An arginine on one strand of the target, a DUF3757 domain-containing protein from Pseudomonas, offers its partner a hydrogen bond in the middle of a site otherwise rich in hydrophobic and acidic side chains. The binder is a nanobody of 117 residues, numbered sequentially rather than by an antibody scheme.

Target sequence: MRTLAHSLPLGTGLKATWVPLLLASLIACTTGTHLPNAIGMCPGVRSIEQVKQQEGYSYYAISPGGGWSGENPQAQEHYLKGLVFESAAILTVAQSPTRPEYHFVACDYVGPEPLAFLRLAKHFPDRPRAVGPNWTAQDYCEADSVEECQFTVLNPLP

Starting nanobody: QVQLQESGGGLVQAGGSLRLSCKASGIIILFLIITWYRQAPGKERELVALIPFKRRTYTVDSVKGRFTISRDNVQNTVYLEMNNLKPEDTAVYYCNAKFDVDEFQYWGQGTQVTVSS

A model of the two together, with the target as the first chain:
């Protein structure tokens, strides 16, 4: 994104002035904030932390990549220990008059109690791509581990 | 664009049964957390039942054993089957759907259930 391109008039191999870069502009220098695509996955249960709320708990994970959050107003403190990863989905919510289109990954976890469920979500500026054979054509992945529901994060920010 | 439409309400005598439907359009309900709420006149809206994903279900104690929530992914519809209805079940029933816990919810317009004694 930050490409320093000084549009200087030609130069010609001008030696003199404060345009020492006329010839240096032949150096292809990519000053990239564009990173290669990265592999993402849902947070492992051991990386999920909880915060008591007025009702229930909120949840977050700072790895992998940060920005995972969710809540369960019906949760009790001990539910987190029993959560197991169940599924991931890649979703796009179409734009509406009040908001632009956005993309997110939803990571679903369940525990033994009837209300021990959790969805963590993370938003992405570009729709992630499913990676691997466990994804359906509808971008839904049920698996025993988060590593089996990987996705590509497009154009990640530094 | 996403719309939820409740149906199946009406007037029924105590001890009777009704089946409420919440049909979604513009979205596939497989990915939604669906909750039924109800609101009686002059009271706050209260949770009745929810189906977070797959086949997990929950109903509150006051309706446990009488109400059952279920999902039909082919018809894109969530049902609330209500049996042994009591006058205190009289309320407007709403379905609610969430994708993302923190951002957007969708609500139906509600369906009236009236249980006469």
């Amino acid at each position: 994104m930050r490409t320093l391109a000084h549009s200087l008039p030609l130069g010609t191999g001008l030696k003199a002035t404060w345009v020492p870069l006329l010839l240096a502009s032949l150096i292809a220098c990519t000053t990239g904030t564009h990173l290669p695509n990265a592999i993402g996955m849902c947070p492992g249960v051991r990386s999920i932390e909880q915060v008591k709320q007025q009702e229930g708990y909120s949840y977050y994970a700072i790895s992998p990549g940060g920005g995972w959050s969710g809540e369960n107003p019906q949760a009790q403190e001990h539910y987190l220990k029993g959560l197991v990863f169940e599924s991931a989905a890649i979703l796009t919510v179409a734009q509406s008059p009040t908001r632009p289109e956005y993309h997110f990954v939803a990571c679903d976890y369940v525990g033994p109690e009837p209300l021990a469920f959790l969805r963590l979500a993370k938003h992405f500026p570009d729709r992630p791509r499913a990676v691997g054979p466990n994804w359906t054509a509808q971008d839904y992945c049920e698996a025993d581990s988060v590593e089996e529901c990987q996705f590509t994060v497009l154009n990640p920010l530094p | 664009q996403v719309q939820l439409q409740e149906s199946g309400g009406g007037l029924v005598q105590a001890g009777g049964s009704l089946r409420l439907s919440c049909k979604a359009s513009g979205i596939i309900i497989l990915f939604l957390i669906i909750t039924w709420y109800r609101q009686a006149p002059g009271k706050e809206r209260e949770l009745v039942a929810l189906i977070p994903f797959k086949r997990r279900t929950y109903t509150v104690d006051s309706v446990k054993g009488r109400f059952t929530i279920s999902r039909d992914n082919v018809q894109n519809t969530v049902y609330l089957e209500m049996n042994n209805l009591k006058p205190e079940d009289t309320a407007v029933y709403y379905c609610n759907a969430k994708f993302d816990v923190d951002e957007f919810q969708y609500w139906g317009q509600g369906t009236q259930v009236t249980v006469s004694s």

All structures and binding effects here are model predictions, and experiments might show otherwise.

At the outset, the backbones of nanobody F31 in CDR1 and F99 in CDR3 both hydrogen-bond to that arginine, R119. CDR2 covers the target's F117 and reaches the neighbouring loop, while CDR3 extends towards its E71 and H123.

Due to D102→F in CDR3, the interaction is predicted to be essentially undisturbed. The aspartate lies near the like charge of target E71, whereas phenylalanine rests against target H123, and nanobody E103 gains a hydrogen bond to target Y102. These apparent gains bring no clear benefit, and the aspartate stays.

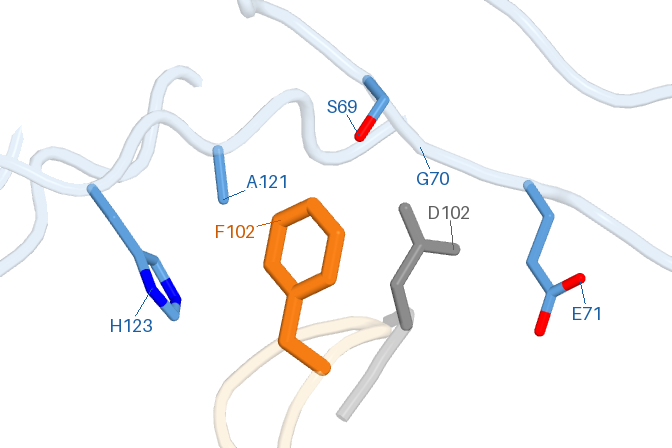
D102→F near target E71 and H123, with the old side chain in gray, the new one in orange and target residues in blue. These views use one predicted model apiece and draw its polar contacts as dashes; the text follows the consensus of the predictions, so the two can differ.

The F53→P substitution in CDR2 reduces predicted affinity for the target. Phenylalanine lies across the target's D108, V110 and F117, but proline only grazes E86, D108 and R119. New contacts elsewhere, including a salt bridge from nanobody R55 to target E86, evidently do not replace the broad aromatic surface.

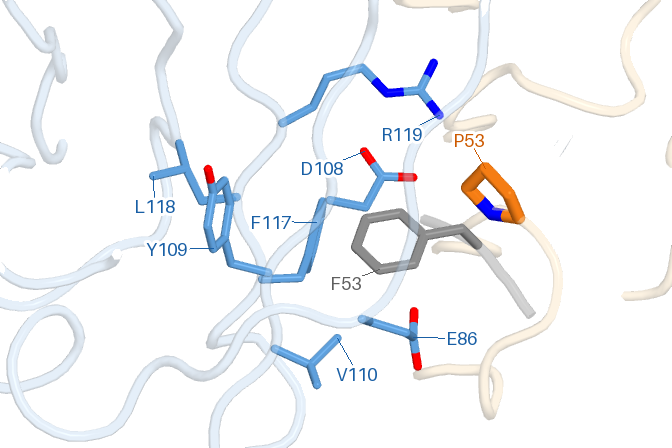
F53→P with target D108, V110, F117 and R119.

When introduced into this binder, F99→L in CDR3 improves predicted binding. Leucine keeps the packing on target F104 and the backbone bond to R119, but gives up L91 and V93; nanobody V101 also leaves R119. The lost contacts do not explain the gain, though a smaller hydrophobe may fit more easily. This mutant becomes the best design so far.

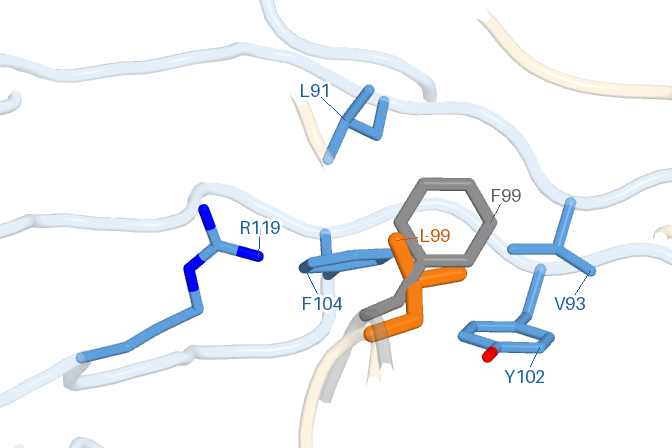
F99→L with target L91, V93, F104 and R119.

Due to F53→Y, the modelled interaction is undermined relative to this leucine mutant. Phenylalanine contacts target D108, V110, F117 and L118, of which tyrosine retains only D108. The added hydroxyl is probably hard to accommodate on this largely nonpolar patch, and the swap is discarded.

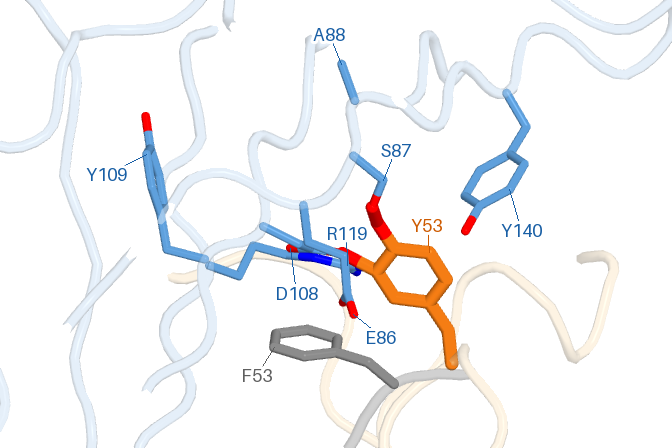
F53→Y with target E86, D108, R119 and Y140.

The P52→G substitution in CDR2 lowers the expected affinity. Proline sits against target F117, which glycine hardly reaches. Removing the ring takes away nonpolar surface and may also loosen the loop that presents the nanobody's F53.

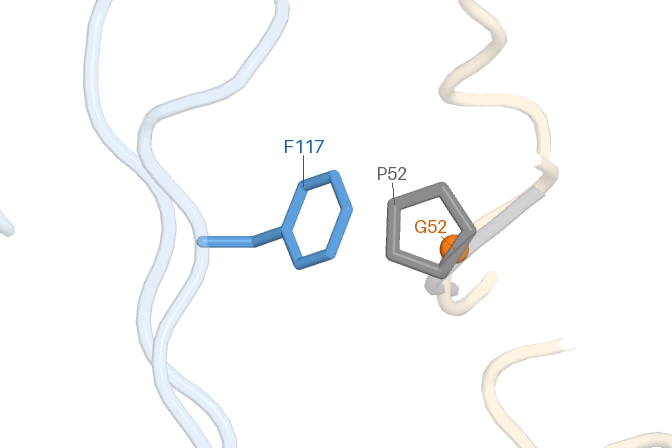
P52→G beside target F117.

Introduced into CDR1, F31→Y is predicted to impair binding. Tyrosine preserves the contacts with target A89 and L91 and the backbone bond to R119, but trades packing on Y140 for a hydrogen bond to the backbone of Q138. The new bond seems a poor return for the aromatic contact and the cost of stripping water from a hydroxyl.

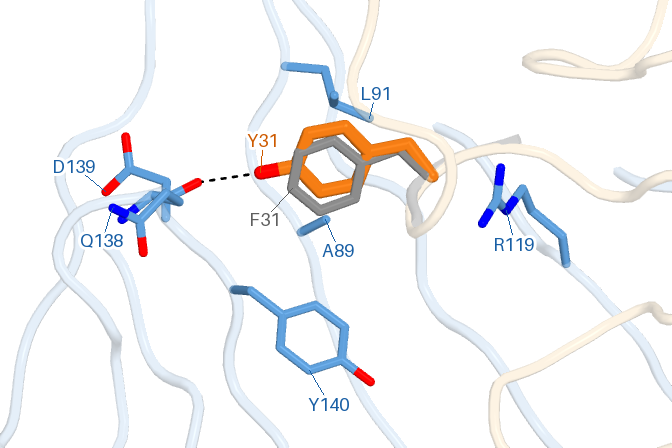
F31→Y with target A89, L91, R119, Q138 and Y140.

Due to Y58→N in CDR2, the computed interaction is weakened. Tyrosine leans on L115 in the target's loop, whereas the short, polar asparagine finds no lasting partner. Nanobody R56 also loses its bond to the backbone of target E113, suggesting that the ring helps seat this edge of the interface.

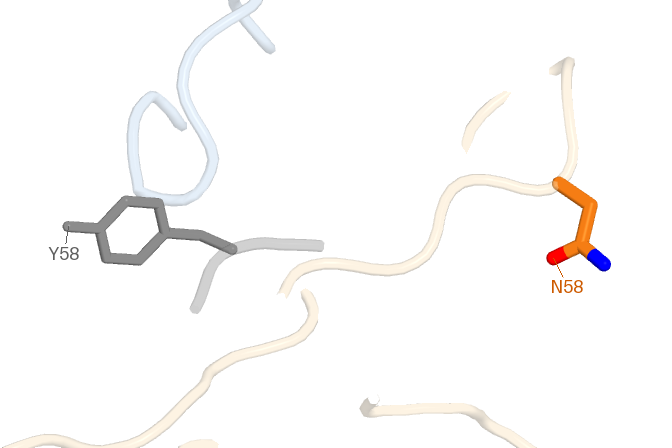
Y58→N, with the old binder laid onto the new pose and no target residue near enough to draw.

The L99→W substitution is expected to reduce affinity. Tryptophan touches target V93 as well as F104, but the backbone bond to R119 disappears, as does packing of nanobody L30 on target Y140 and nanobody F104 on target Y102. Leucine, phenylalanine and tryptophan thus fare progressively worse, consistent with limited room here, and leucine is retained.

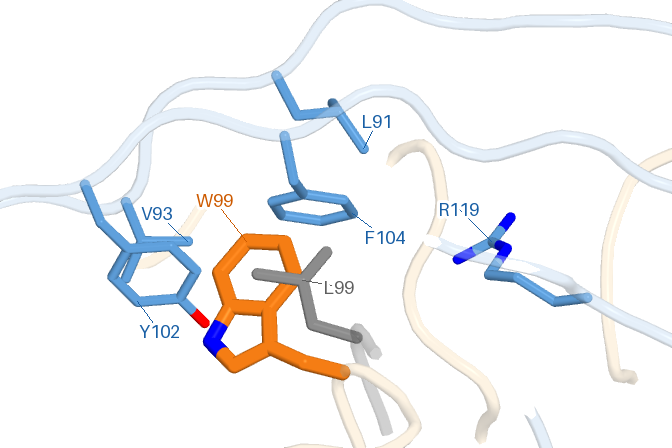
L99→W with target V93, Y102, F104 and R119.

When introduced into CDR2, R55→G impairs modelled binding. Arginine forms salt bridges with the target's E86 and E142, and glycine makes no stable contact. Although nanobody R56 gains a bond to the backbone of target P112, the loss of positive charge beside this acidic pair is the likely cost.

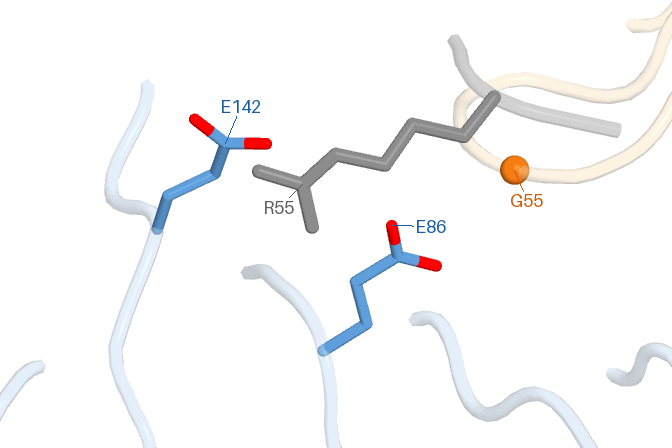
R55→G with target E86 and E142.

Due to the adjacent swap K54→Y, the interaction is predicted to be undermined. Lysine pairs with target E142, while tyrosine merely brushes E86, Y140 and E142. This side of the site appears to reward complementary charge more than aromatic bulk.

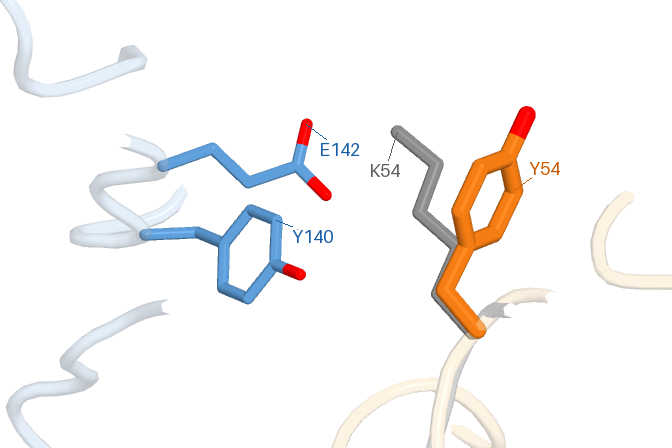
K54→Y with target Y140 and E142.

The Y58→L substitution sharply reduces predicted affinity. Leucine still packs against target L115, as tyrosine does, and nanobody V101 gains contact with target E71. The contacts therefore leave so large a loss unexplained.

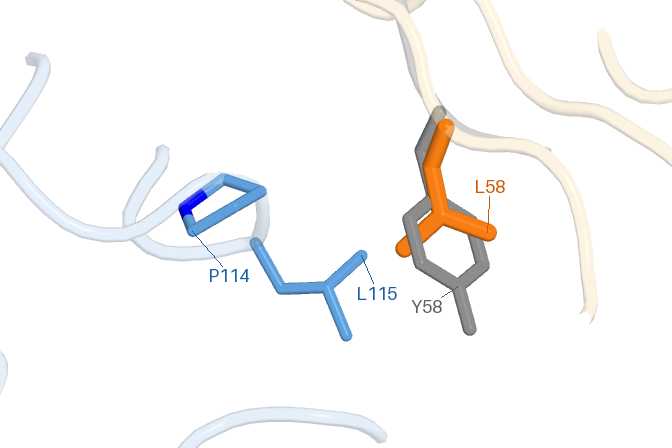
Y58→L with target P114 and L115.

When introduced into this binder, Y58→I severely impairs predicted binding. Isoleucine extends the contact from target L115 to P114 and F117, yet fares worse than asparagine, which makes no lasting contact. Hydrophobicity alone is evidently insufficient, and tyrosine's flat shape or its effect on the loop may matter. Y58 stays.

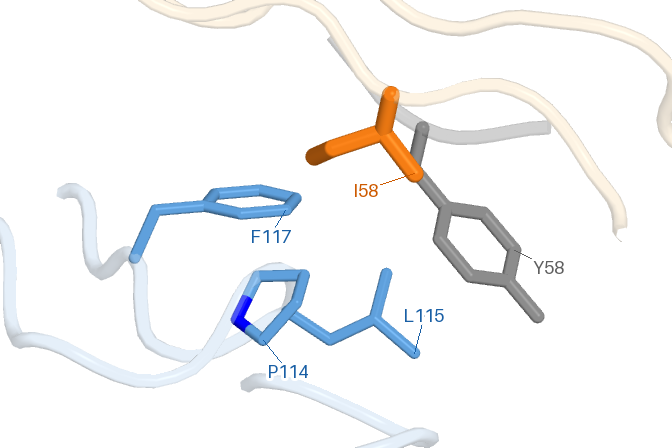
Y58→I with target P114, L115 and F117.

Due to R56→Q in CDR2, the modelled interaction is reinforced. Arginine packs on target V110 and bonds to the backbone of G111, E113 and A116; glutamine keeps the V110 contact and only the E113 bond. The lost bonds do not account for a gain, but a neutral amide may be cheaper to bury than a charged group. The swap is carried forward with F99→L as the best design so far.

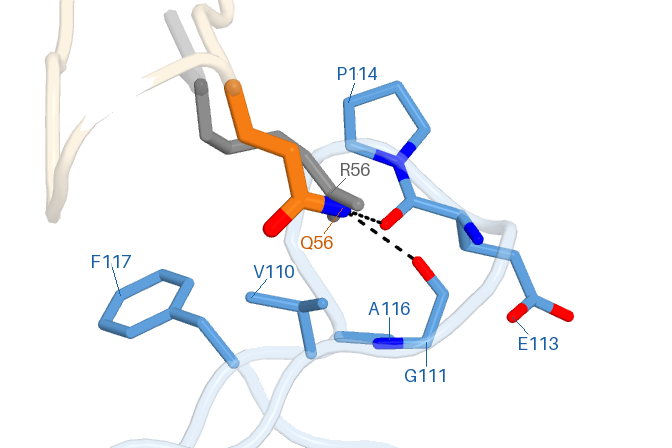
R56→Q with target V110, G111, E113 and A116.

On this new background, the F53→Y substitution greatly reduces expected affinity. The ring abandons target D108, V110, F117, L118 and R119 for Y140. Nanobody F31 loses its own contact with Y140, and Q56 parts from target V110 and E113. The hydroxyl again appears to displace the ring, this time disturbing its neighbours too.

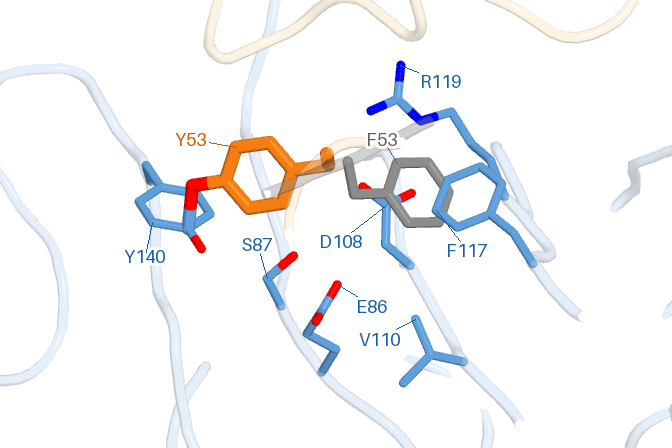
F53→Y in the Q56 background, with target D108, V110, F117 and Y140.

When introduced into the same background, F31→Y markedly impairs predicted binding. Tyrosine again bonds to the backbone of target Q138 and keeps L91 and the backbone bond to R119, but now loses A89 as well as Y140. Satisfying the hydroxyl seems to draw the ring off its hydrophobic seat, so phenylalanine remains.

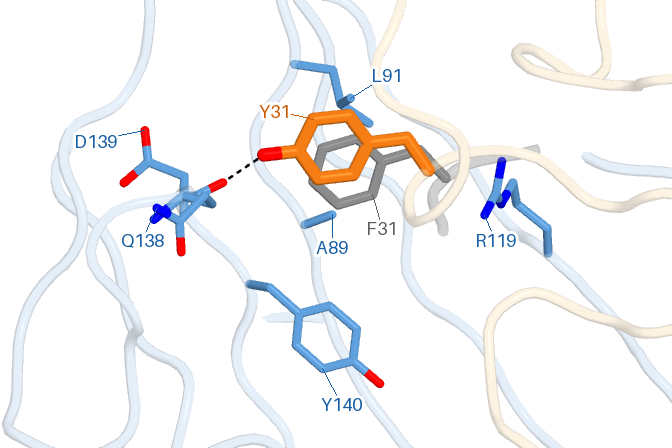
F31→Y in the Q56 background, with target A89, L91, Q138 and Y140.

The best design overall carries R56→Q and F99→L. It is predicted to bind far better than the starting nanobody, although its modelled interface is only moderately confident.

Final nanobody: QVQLQESGGGLVQAGGSLRLSCKASGIIILFLIITWYRQAPGKERELVALIPFKRQTYTVDSVKGRFTISRDNVQNTVYLEMNNLKPEDTAVYYCNAKLDVDEFQYWGQGTQVTVSS

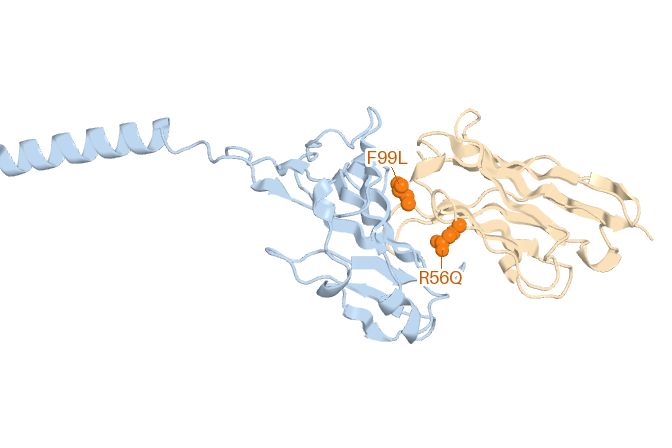
The final complex, with the target in pale blue, the nanobody in pale orange and side chains that differ from the start as orange spheres.

For this target, the predictions favor phenylalanine at nanobody position 31, against the target's A89, L91 and Y140, and at position 53, across its V110, F117 and L118. Proline at 52 adds cover for target F117, and tyrosine at 58 suits target L115. Position 99 does best with leucine, which meets target F104 and, like position 31, keeps a backbone bond to R119. Positive side chains are favored at 54 and 55, facing the target's acidic E142 and E86, while neutral glutamine is preferred to arginine at 56, beside the target's loop backbone.

The predictions weigh against a hydroxyl on the ring at 31 or 53, proline at 53, glycine at 52, tryptophan at 99, uncharged replacements at 54 or 55, and asparagine or especially a branched aliphatic residue at 58. Relieving the like-charge contact at 102 with phenylalanine makes little difference. Throughout, the fit of a side chain appears to matter more than how many target residues it touches.